A tryptophan on a loop is the most distinctive residue of this site, which also takes in a helix and hydrophobic strand residues. The target is a cyanophage baseplate Pam3 plug gp18 domain-containing protein from unclassified Caudoviricetes, possibly just one domain of it.

Target sequence: MAQYLKIDLVEKYNNSYSVILEEVEYRIEIKYNRRNDGWYLSFYDPQTYDLDADDNSDSMILGGKKLMPNQNILWRSNDDRLPTGVLAPMDTTRSENPAPVSLDNLGTSKQYELIYFTRQQVIDSQDG

Starting minibinder, 64 residues: EETIYDAFNYDVDDPEDNRRVEKVLRRIEEKGGVDPILRSLLRILKGQYKGNPEIQSILRKLLQ

In silico complex, binder last:
Amino acid sequence: MAQYLKIDLVEKYNNSYSVILEEVEYRIEIKYNRRNDGWYLSFYDPQTYDLDADDNSDSMILGGKKLMPNQNILWRSNDDRLPTGVLAPMDTTRSENPAPVSLDNLGTSKQYELIYFTRQQVIDSQDG
Amino acid sequence: EETIYDAFNYDVDDPEDNRRVEKVLRRIEEKGGVDPILRSLLRILKGQYKGNPEIQSILRKLLQ
Repeated sequence: MAQYLKIDLVEKYNNSYSVILEEVEYRIEIKYNRRNDGWYLSFYDPQTYDLDADDNSDSMILGGKKLMPNQNILWRSNDDRLPTGVLAPMDTTRSENPAPVSLDNLGTSKQYELIYFTRQQVIDSQDG
Repeated sequence: EETIYDAFNYDVDDPEDNRRVEKVLRRIEEKGGVDPILRSLLRILKGQYKGNPEIQSILRKLLQ
């Protein structure tokens, strides 16, 4: 089944979550950039990530991917530590010309929900 | 056999891979019926292949 990453991003600009994707644990950061009104997602190794550190670049698996409407965040990423499925902010309004992913429209019950499709779900989808 | 999963991992700039994607999408079209999960995945692929008119044409039909 599709996995929704629940995001309670009210007024917080820096969000950090522990998630399990296809039985692998990750630390995910979702950070807002006020200059371009955009959200950026990074993956970190939870074994080396330090919640109290100012700099976790040594733990970073994938850094600073801008969340774009209906775009696979993992596309063109060749690091085998990353999940093998598809992760994207999906436009729940299914608009032909969707607004950019921005401060007020990302999260649970908002226009964009961050959804993970497992490798097997992707494979199975064409038969079903 | 090529699958939709392969389409997410092919090189969009490789003509051979693009032909494989067309083949996968034509096969989906022949089967009929696009459930919500497949529809979501096809919308993602549409963005990924926006520079390819042939693939866009097939995807447009599938997403009608």

Nothing here is measured: the structures are computed, and each change in binding reflects how a model rates that mutant's interface. All substitutions are in the binder, and each mutant is built on and compared with the running best, initially the starting design.

## Mutant 1

Binder F8, in helix 1, lies against target V86 and V122. I44, in helix 3, meets target N70, N72, A88 and M90. Does F8E/I44M leave predicted binding unchanged?

Prediction: No, it drops sharply. The model cannot place this binder reliably. A charge against valines is plausibly costly, though the flexible methionine may contribute too.

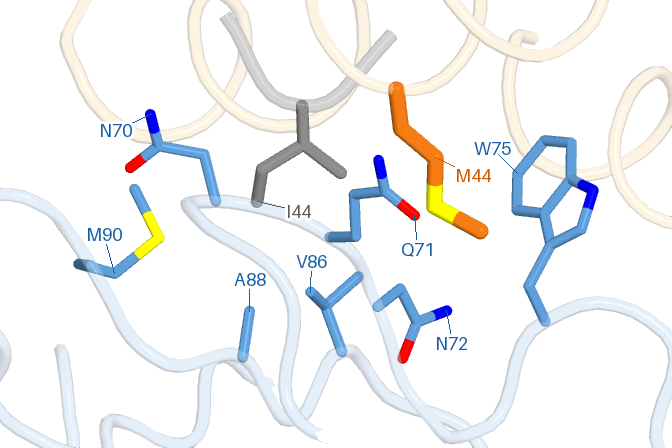
I44M near target N70, N72, A88 and M90, with the old side chain gray, the new one orange and target residues blue. Throughout, dashed lines are the polar contacts of just the one model drawn; only those that persist from model to model count as bonds in the text.

## Mutant 2

Binder F8 covers target V86 and V122, and L41, in helix 3, rests on target F117 and that same V122. Should I expect F8Y/L41A to boost binding?

Prediction: No, expect a steep decline. No dependable complex emerges. Tyrosine brings a hydroxyl to a greasy patch and alanine probably leaves a gap; either could be responsible.

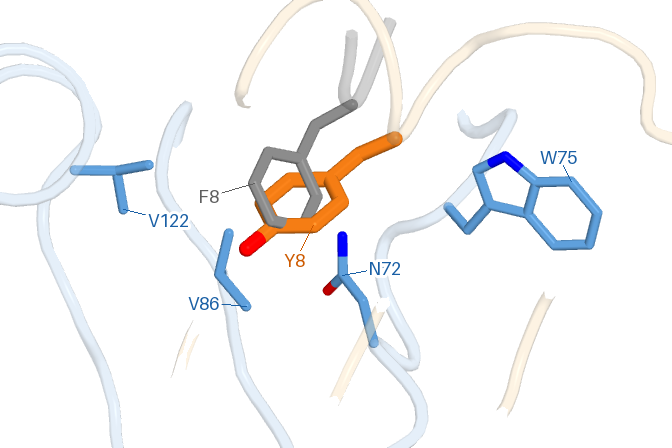
F8Y beside target N72, W75, V86 and V122.

## Mutant 3

Binder I28, in helix 2, touches target Q126, while R43, in helix 3, lies along target R94. How does I28H/R43M look for predicted binding?

Prediction: Poor; it deteriorates greatly. H28 still meets Q126, but M43 only grazes target N70 and M90. Binder I4 loses its packing with Q126, and binder K31 trades its salt bridge to target D127 for a hydrogen bond to the Q126 backbone. This rearrangement may explain the loss.

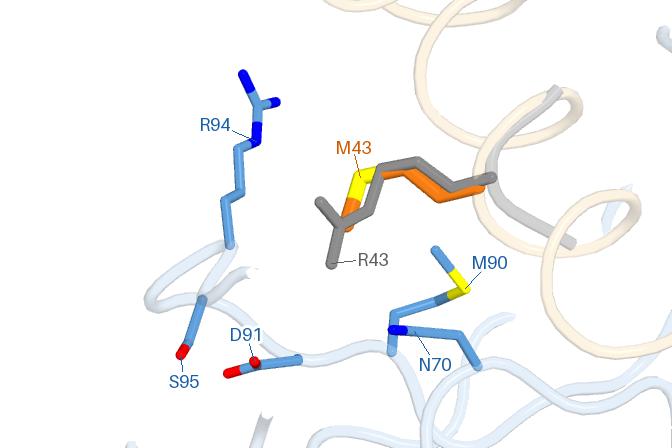
R43M near target N70, M90 and R94.

## Mutant 4

In helix 1, binder I4 contacts target V122 and Q126, with a backbone hydrogen bond to the latter. Y5 lies against target R119, V122 and I123 and hydrogen-bonds to the target's T84 backbone. Is I4V/Y5F predicted to help or hurt?

Prediction: It hurts badly, leaving the binding position uncertain. Phenylalanine lacks the hydrogen-bonding hydroxyl and valine is a carbon shorter, so small trims may matter here.

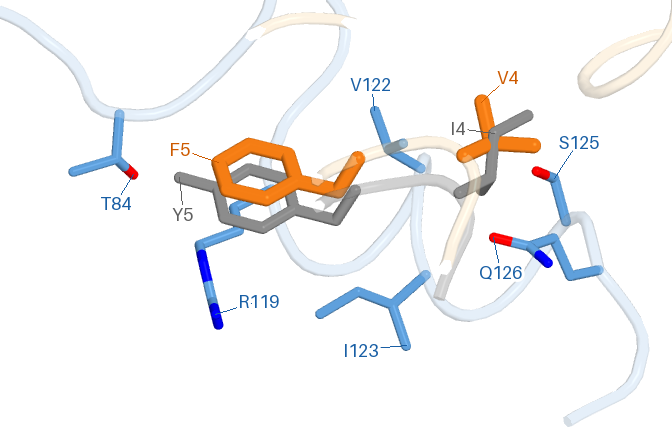
I4V/Y5F with target T84, R119, V122, I123 and Q126.

## Mutant 5

Binder I44 spans target N70, N72, A88 and M90, and Q48, also in helix 3, leans on target W75. What happens to predicted affinity with I44V/Q48K?

Prediction: It falls. K48 keeps the tryptophan contact, but V44 holds only N72 and M90, although binder L41 now reaches target V86. Valine probably underfills the space.

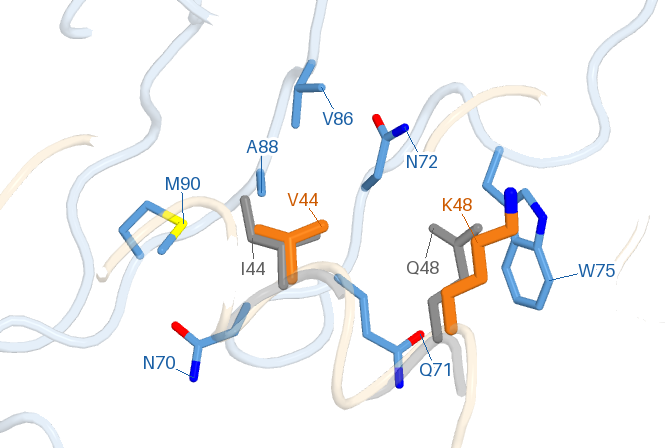
I44V/Q48K by target N70, N72, W75, A88 and M90.

## Mutant 6

Binder Y5 links the target's T84 backbone to its R119, V122 and I123, while F8 sits on target V86 and V122. Does Y5R/F8W leave predicted binding unchanged?

Prediction: No, it goes far down, and the model finds no convincing arrangement. Arginine may be repelled by R119, and tryptophan may be too bulky for phenylalanine's place.

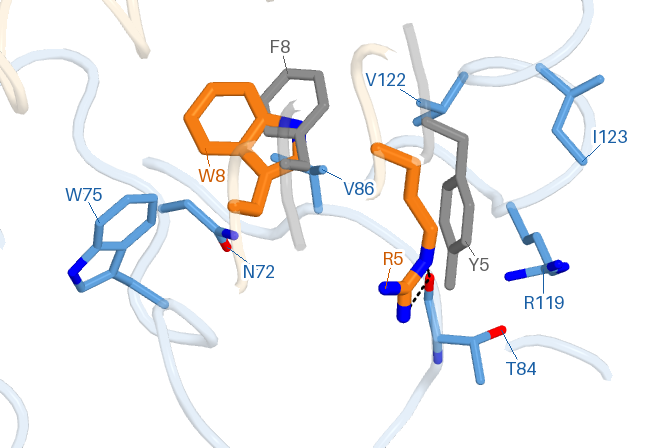
Y5R/F8W among target T84, V86, R119, V122 and I123.

## Mutant 7

Binder K31, in helix 2, forms a salt bridge with target D127, and S40, in helix 3, touches target F117. Should I expect K31Y/S40K to boost binding?

Prediction: No, expect a decline. Y31 gives up the bridge and merely brushes target Q126. K40 reaches target M90 as well as F117, but both it and binder R43 sit near the positive target R94. Poorer charge pairing likely outweighs the extra packing.

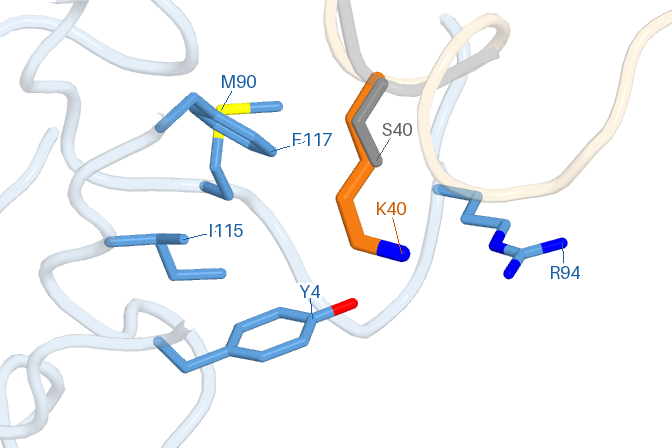
S40K near target M90, R94 and F117.

## Mutant 8

Binder F8 contacts target V86 and V122, and L38, in helix 3, rests against target S125. How does F8Y/L38V look for predicted binding?

Prediction: Very poor, with no trustworthy docking. F8Y has now fared badly with different partners, which casts suspicion on its hydroxyl, though the shorter V38 is not cleared.

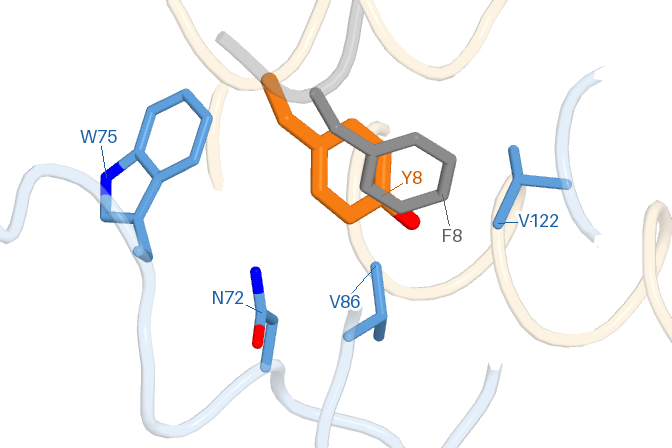
F8Y with target V86 and V122, alongside N72 and W75.

## Mutant 9

In helix 3, binder S40 touches target F117, and K46 just skims target E96. Is S40M/K46R predicted to help or hurt?

Prediction: It helps, and this mutant becomes the running best. M40 reaches target Y4, M90 and F117, while R46 makes no lasting contact. Methionine, long like lysine but uncharged, probably fills this hydrophobic patch without repelling target R94, though it is not tested alone.

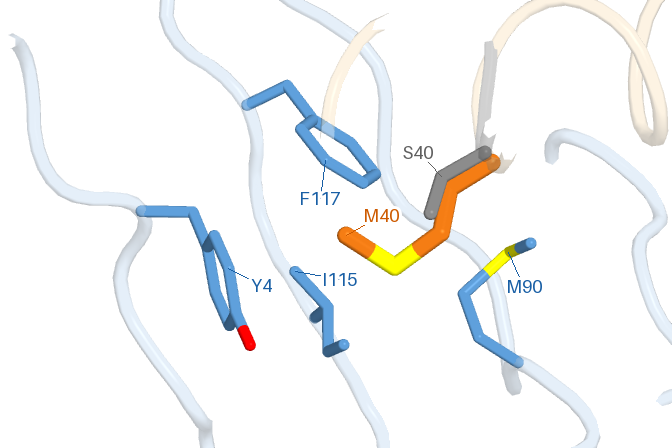
S40M against target Y4, M90 and F117.

## Mutant 10

Binder D35, in the loop before helix 3, lightly touches target S125 and G128, and R43 runs along target R94. What happens to predicted affinity with D35N/R43Y?

Prediction: It falls. Yet N35 hydrogen-bonds to the S125 backbone, Y43 meets target M90 and R94, and binder Y10 gains a backbone hydrogen bond to target W75. The contacts do not explain the decline.

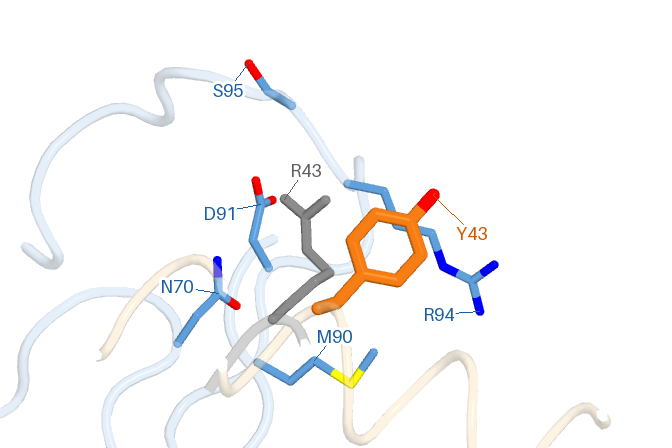
R43Y beside target M90 and R94.

## Mutant 11

Binder I4 sits against target V122 and Q126, and L41 against target F117 and V122. Does I4T/L41G leave predicted binding unchanged?

Prediction: No, it plunges, and no reliable complex forms in the model. Both substitutions strip hydrophobic cover from V122, a likely cause, and glycine may also loosen helix 3.

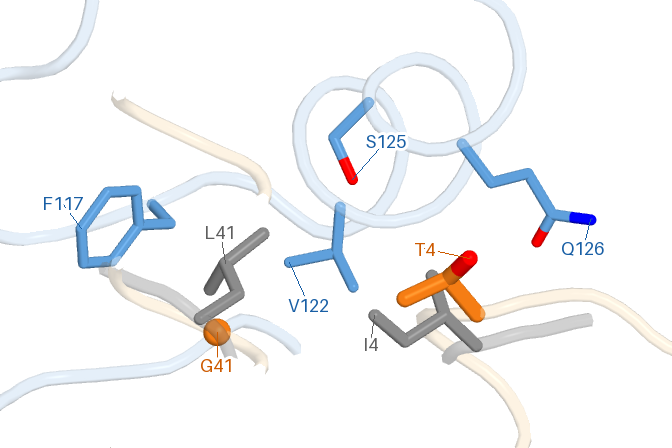
I4T/L41G laid onto the earlier design's pose, near target F117, V122 and Q126.

## Mutant 12

Binder I4 contacts target V122 and Q126, while R27, in helix 2, hardly reaches Q126. Should I expect I4E/R27K to boost binding?

Prediction: No, expect a large decline. K27 gains a salt bridge with target D127, but E4 makes no stable contact, and binder Y5 loses its hold on target T84, V122 and I123. Losing the isoleucine seems to dislodge the start of helix 1.

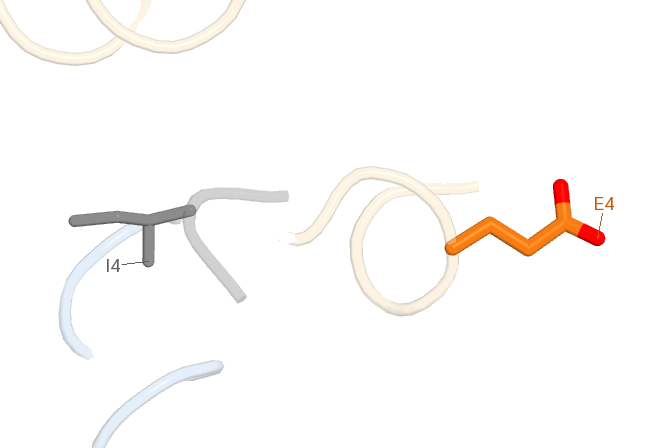
I4E, with the old binder laid onto the new pose and no target residue close enough to draw.

## Mutant 13

Neither binder G33, in a loop, nor P36, early in helix 3, keeps contact with the target. How does G33K/P36E look for predicted binding?

Prediction: Promising; it improves, and this mutant, which retains S40M/K46R, becomes the running best. E36 forms a salt bridge with target R94, while K33 finds no consistent partner. The charge pair is the likelier cause, though effects on the binder's own fold remain possible.

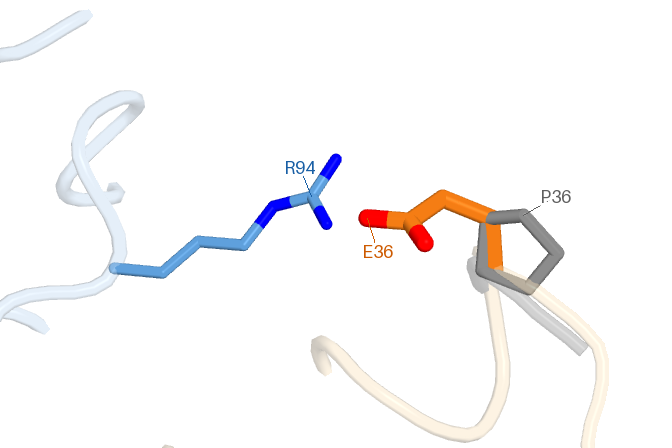
P36E beside target R94.

## Mutant 14

Binder E36 pairs with target R94, and binder R43 holds a positive charge near that same arginine. Is E36Y/R43Y predicted to help or hurt?

Prediction: It hurts. Y43 lies against target M90 and R94, but Y36 only brushes target Y4 and R94. Binder I44 also loses target N72, and binder Q48 loses target W75. Those losses and the broken salt bridge probably outweigh any relief from repulsion.

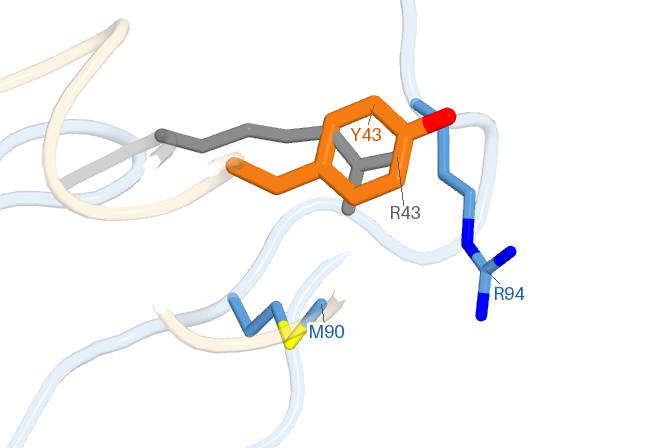
R43Y with target M90 and R94.

## Mutant 15

Binder R43 is close to the like-charged target R94, and I44 meets target N70, N72, A88 and M90. What happens to predicted affinity with R43Y/I44V?

Prediction: It falls. Y43 contacts N70 and R94, while V44 again keeps only N72 and M90. The smaller valine may be at fault, but R43Y also accompanies a decline each time it appears.

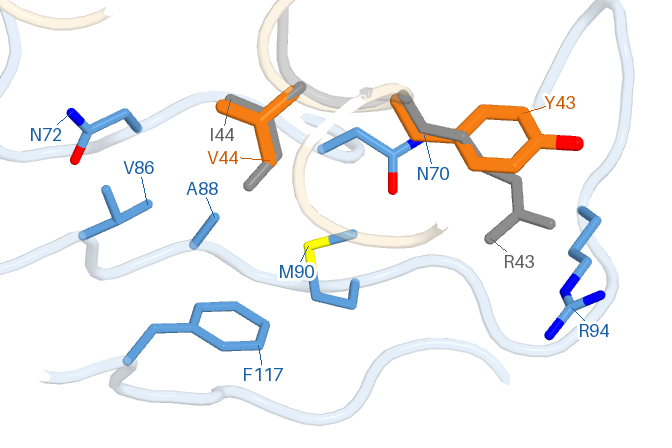
R43Y/I44V near target N70, N72, A88, M90 and R94.

## Mutant 16

Binder E36 makes its salt bridge to target R94, and L38 touches target S125. Does E36Y/L38F leave predicted binding unchanged?

Prediction: No, it goes down steeply. Y36 touches and hydrogen-bonds to target Y4, and F38 reaches target S125 and Q126. The lost bridge may account for part of the fall, but the contacts leave its size unexplained.

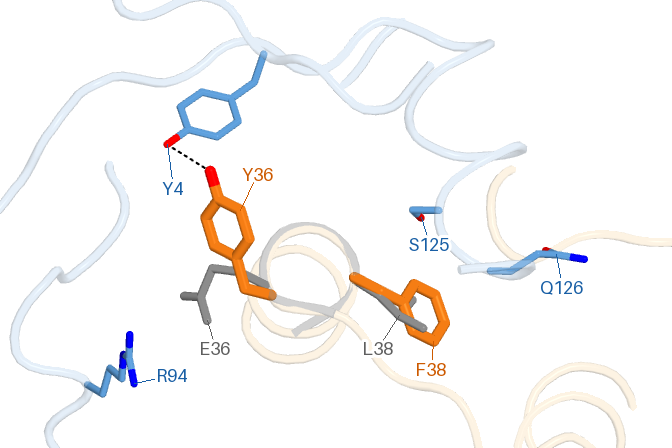
E36Y/L38F with target Y4, R94, S125 and Q126.

## Mutant 17

In helix 2, binder V24 has no regular target partner, and I28 rests on target Q126. Should I expect V24Q/I28Q to boost binding?

Prediction: No, expect a decline. Q28 stays against Q126 and adds a hydrogen bond to its backbone, while Q24 grazes it. The contacts offer no clear cause; the polar replacements may weaken the binder's own packing.

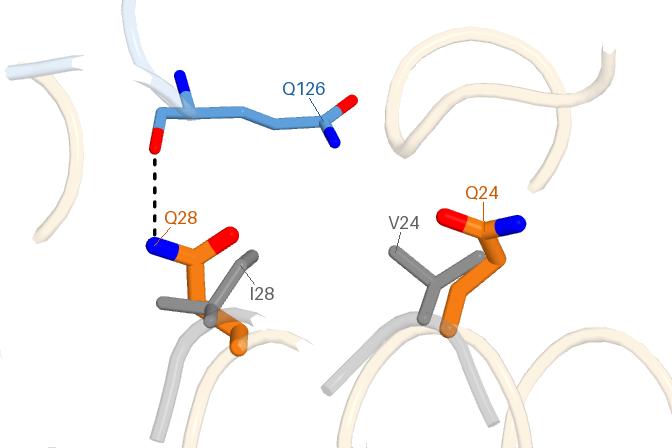
V24Q/I28Q around target Q126.

## Mutant 18

Binder I4 lies on target V122 and Q126, and I44 among target N70, N72, A88 and M90. How does I4N/I44Y look for predicted binding?

Prediction: Poor; it deteriorates drastically, and the binder's placement becomes doubtful. Asparagine probably suits V122 badly, and tyrosine may overfill isoleucine's space.

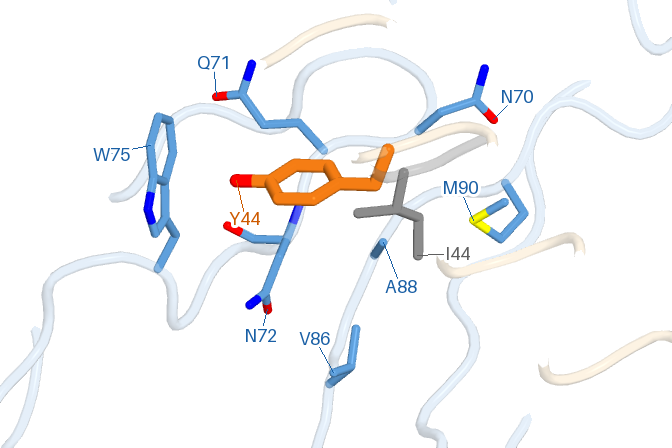
I44Y laid onto the earlier design's pose, by target N70, N72, A88 and M90.

## Mutant 19

Binder L41 covers target F117 and V122, and I44, a turn further along, contacts target N70, N72, A88 and M90. Is L41D/I44T predicted to help or hurt?

Prediction: It hurts severely, with no credible complex. Burying aspartate against hydrophobic residues is likely costly, and threonine makes the neighbouring contact smaller and more polar.

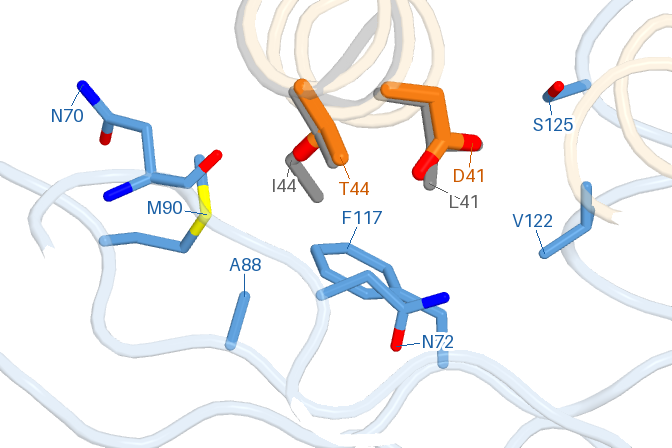
L41D/I44T laid onto the earlier design's pose, near target N70, N72, A88, M90, F117 and V122.

## What does this target want?

The overall best is mutant 13, carrying G33K/P36E/S40M/K46R. It is predicted to bind far better than the start, with a confidently modelled interface.

Final sequence: EETIYDAFNYDVDDPEDNRRVEKVLRRIEEKGKVDEILRMLLRILRGQYKGNPEIQSILRKLLQ

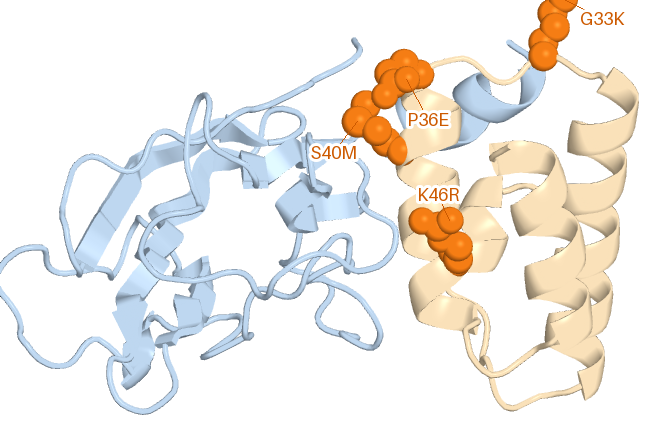
The whole final complex, target pale blue and binder pale orange, with side chains that differ from the start as orange spheres.

The predictions favor keeping binder I4, Y5, F8 and L41 clustered around target V122, with Y5 hydrogen-bonded to the target's T84 backbone and I44 against target A88 and M90. They also favor a long, uncharged side chain at binder position 40 for target Y4, M90 and F117, glutamate at 36 for target R94, and lysine at 31 for target D127. Binder I28 and L38 are best left against the target's helix, and R43 fares better than the replacements tried, despite its charge.

Because substitutions always come in pairs, each individual preference is an inference. Taken together, the predictions argue against shrinking, enlarging or adding polarity to the hydrophobic cluster, bringing more positive charge near target R94, or trading a salt bridge for a tyrosine.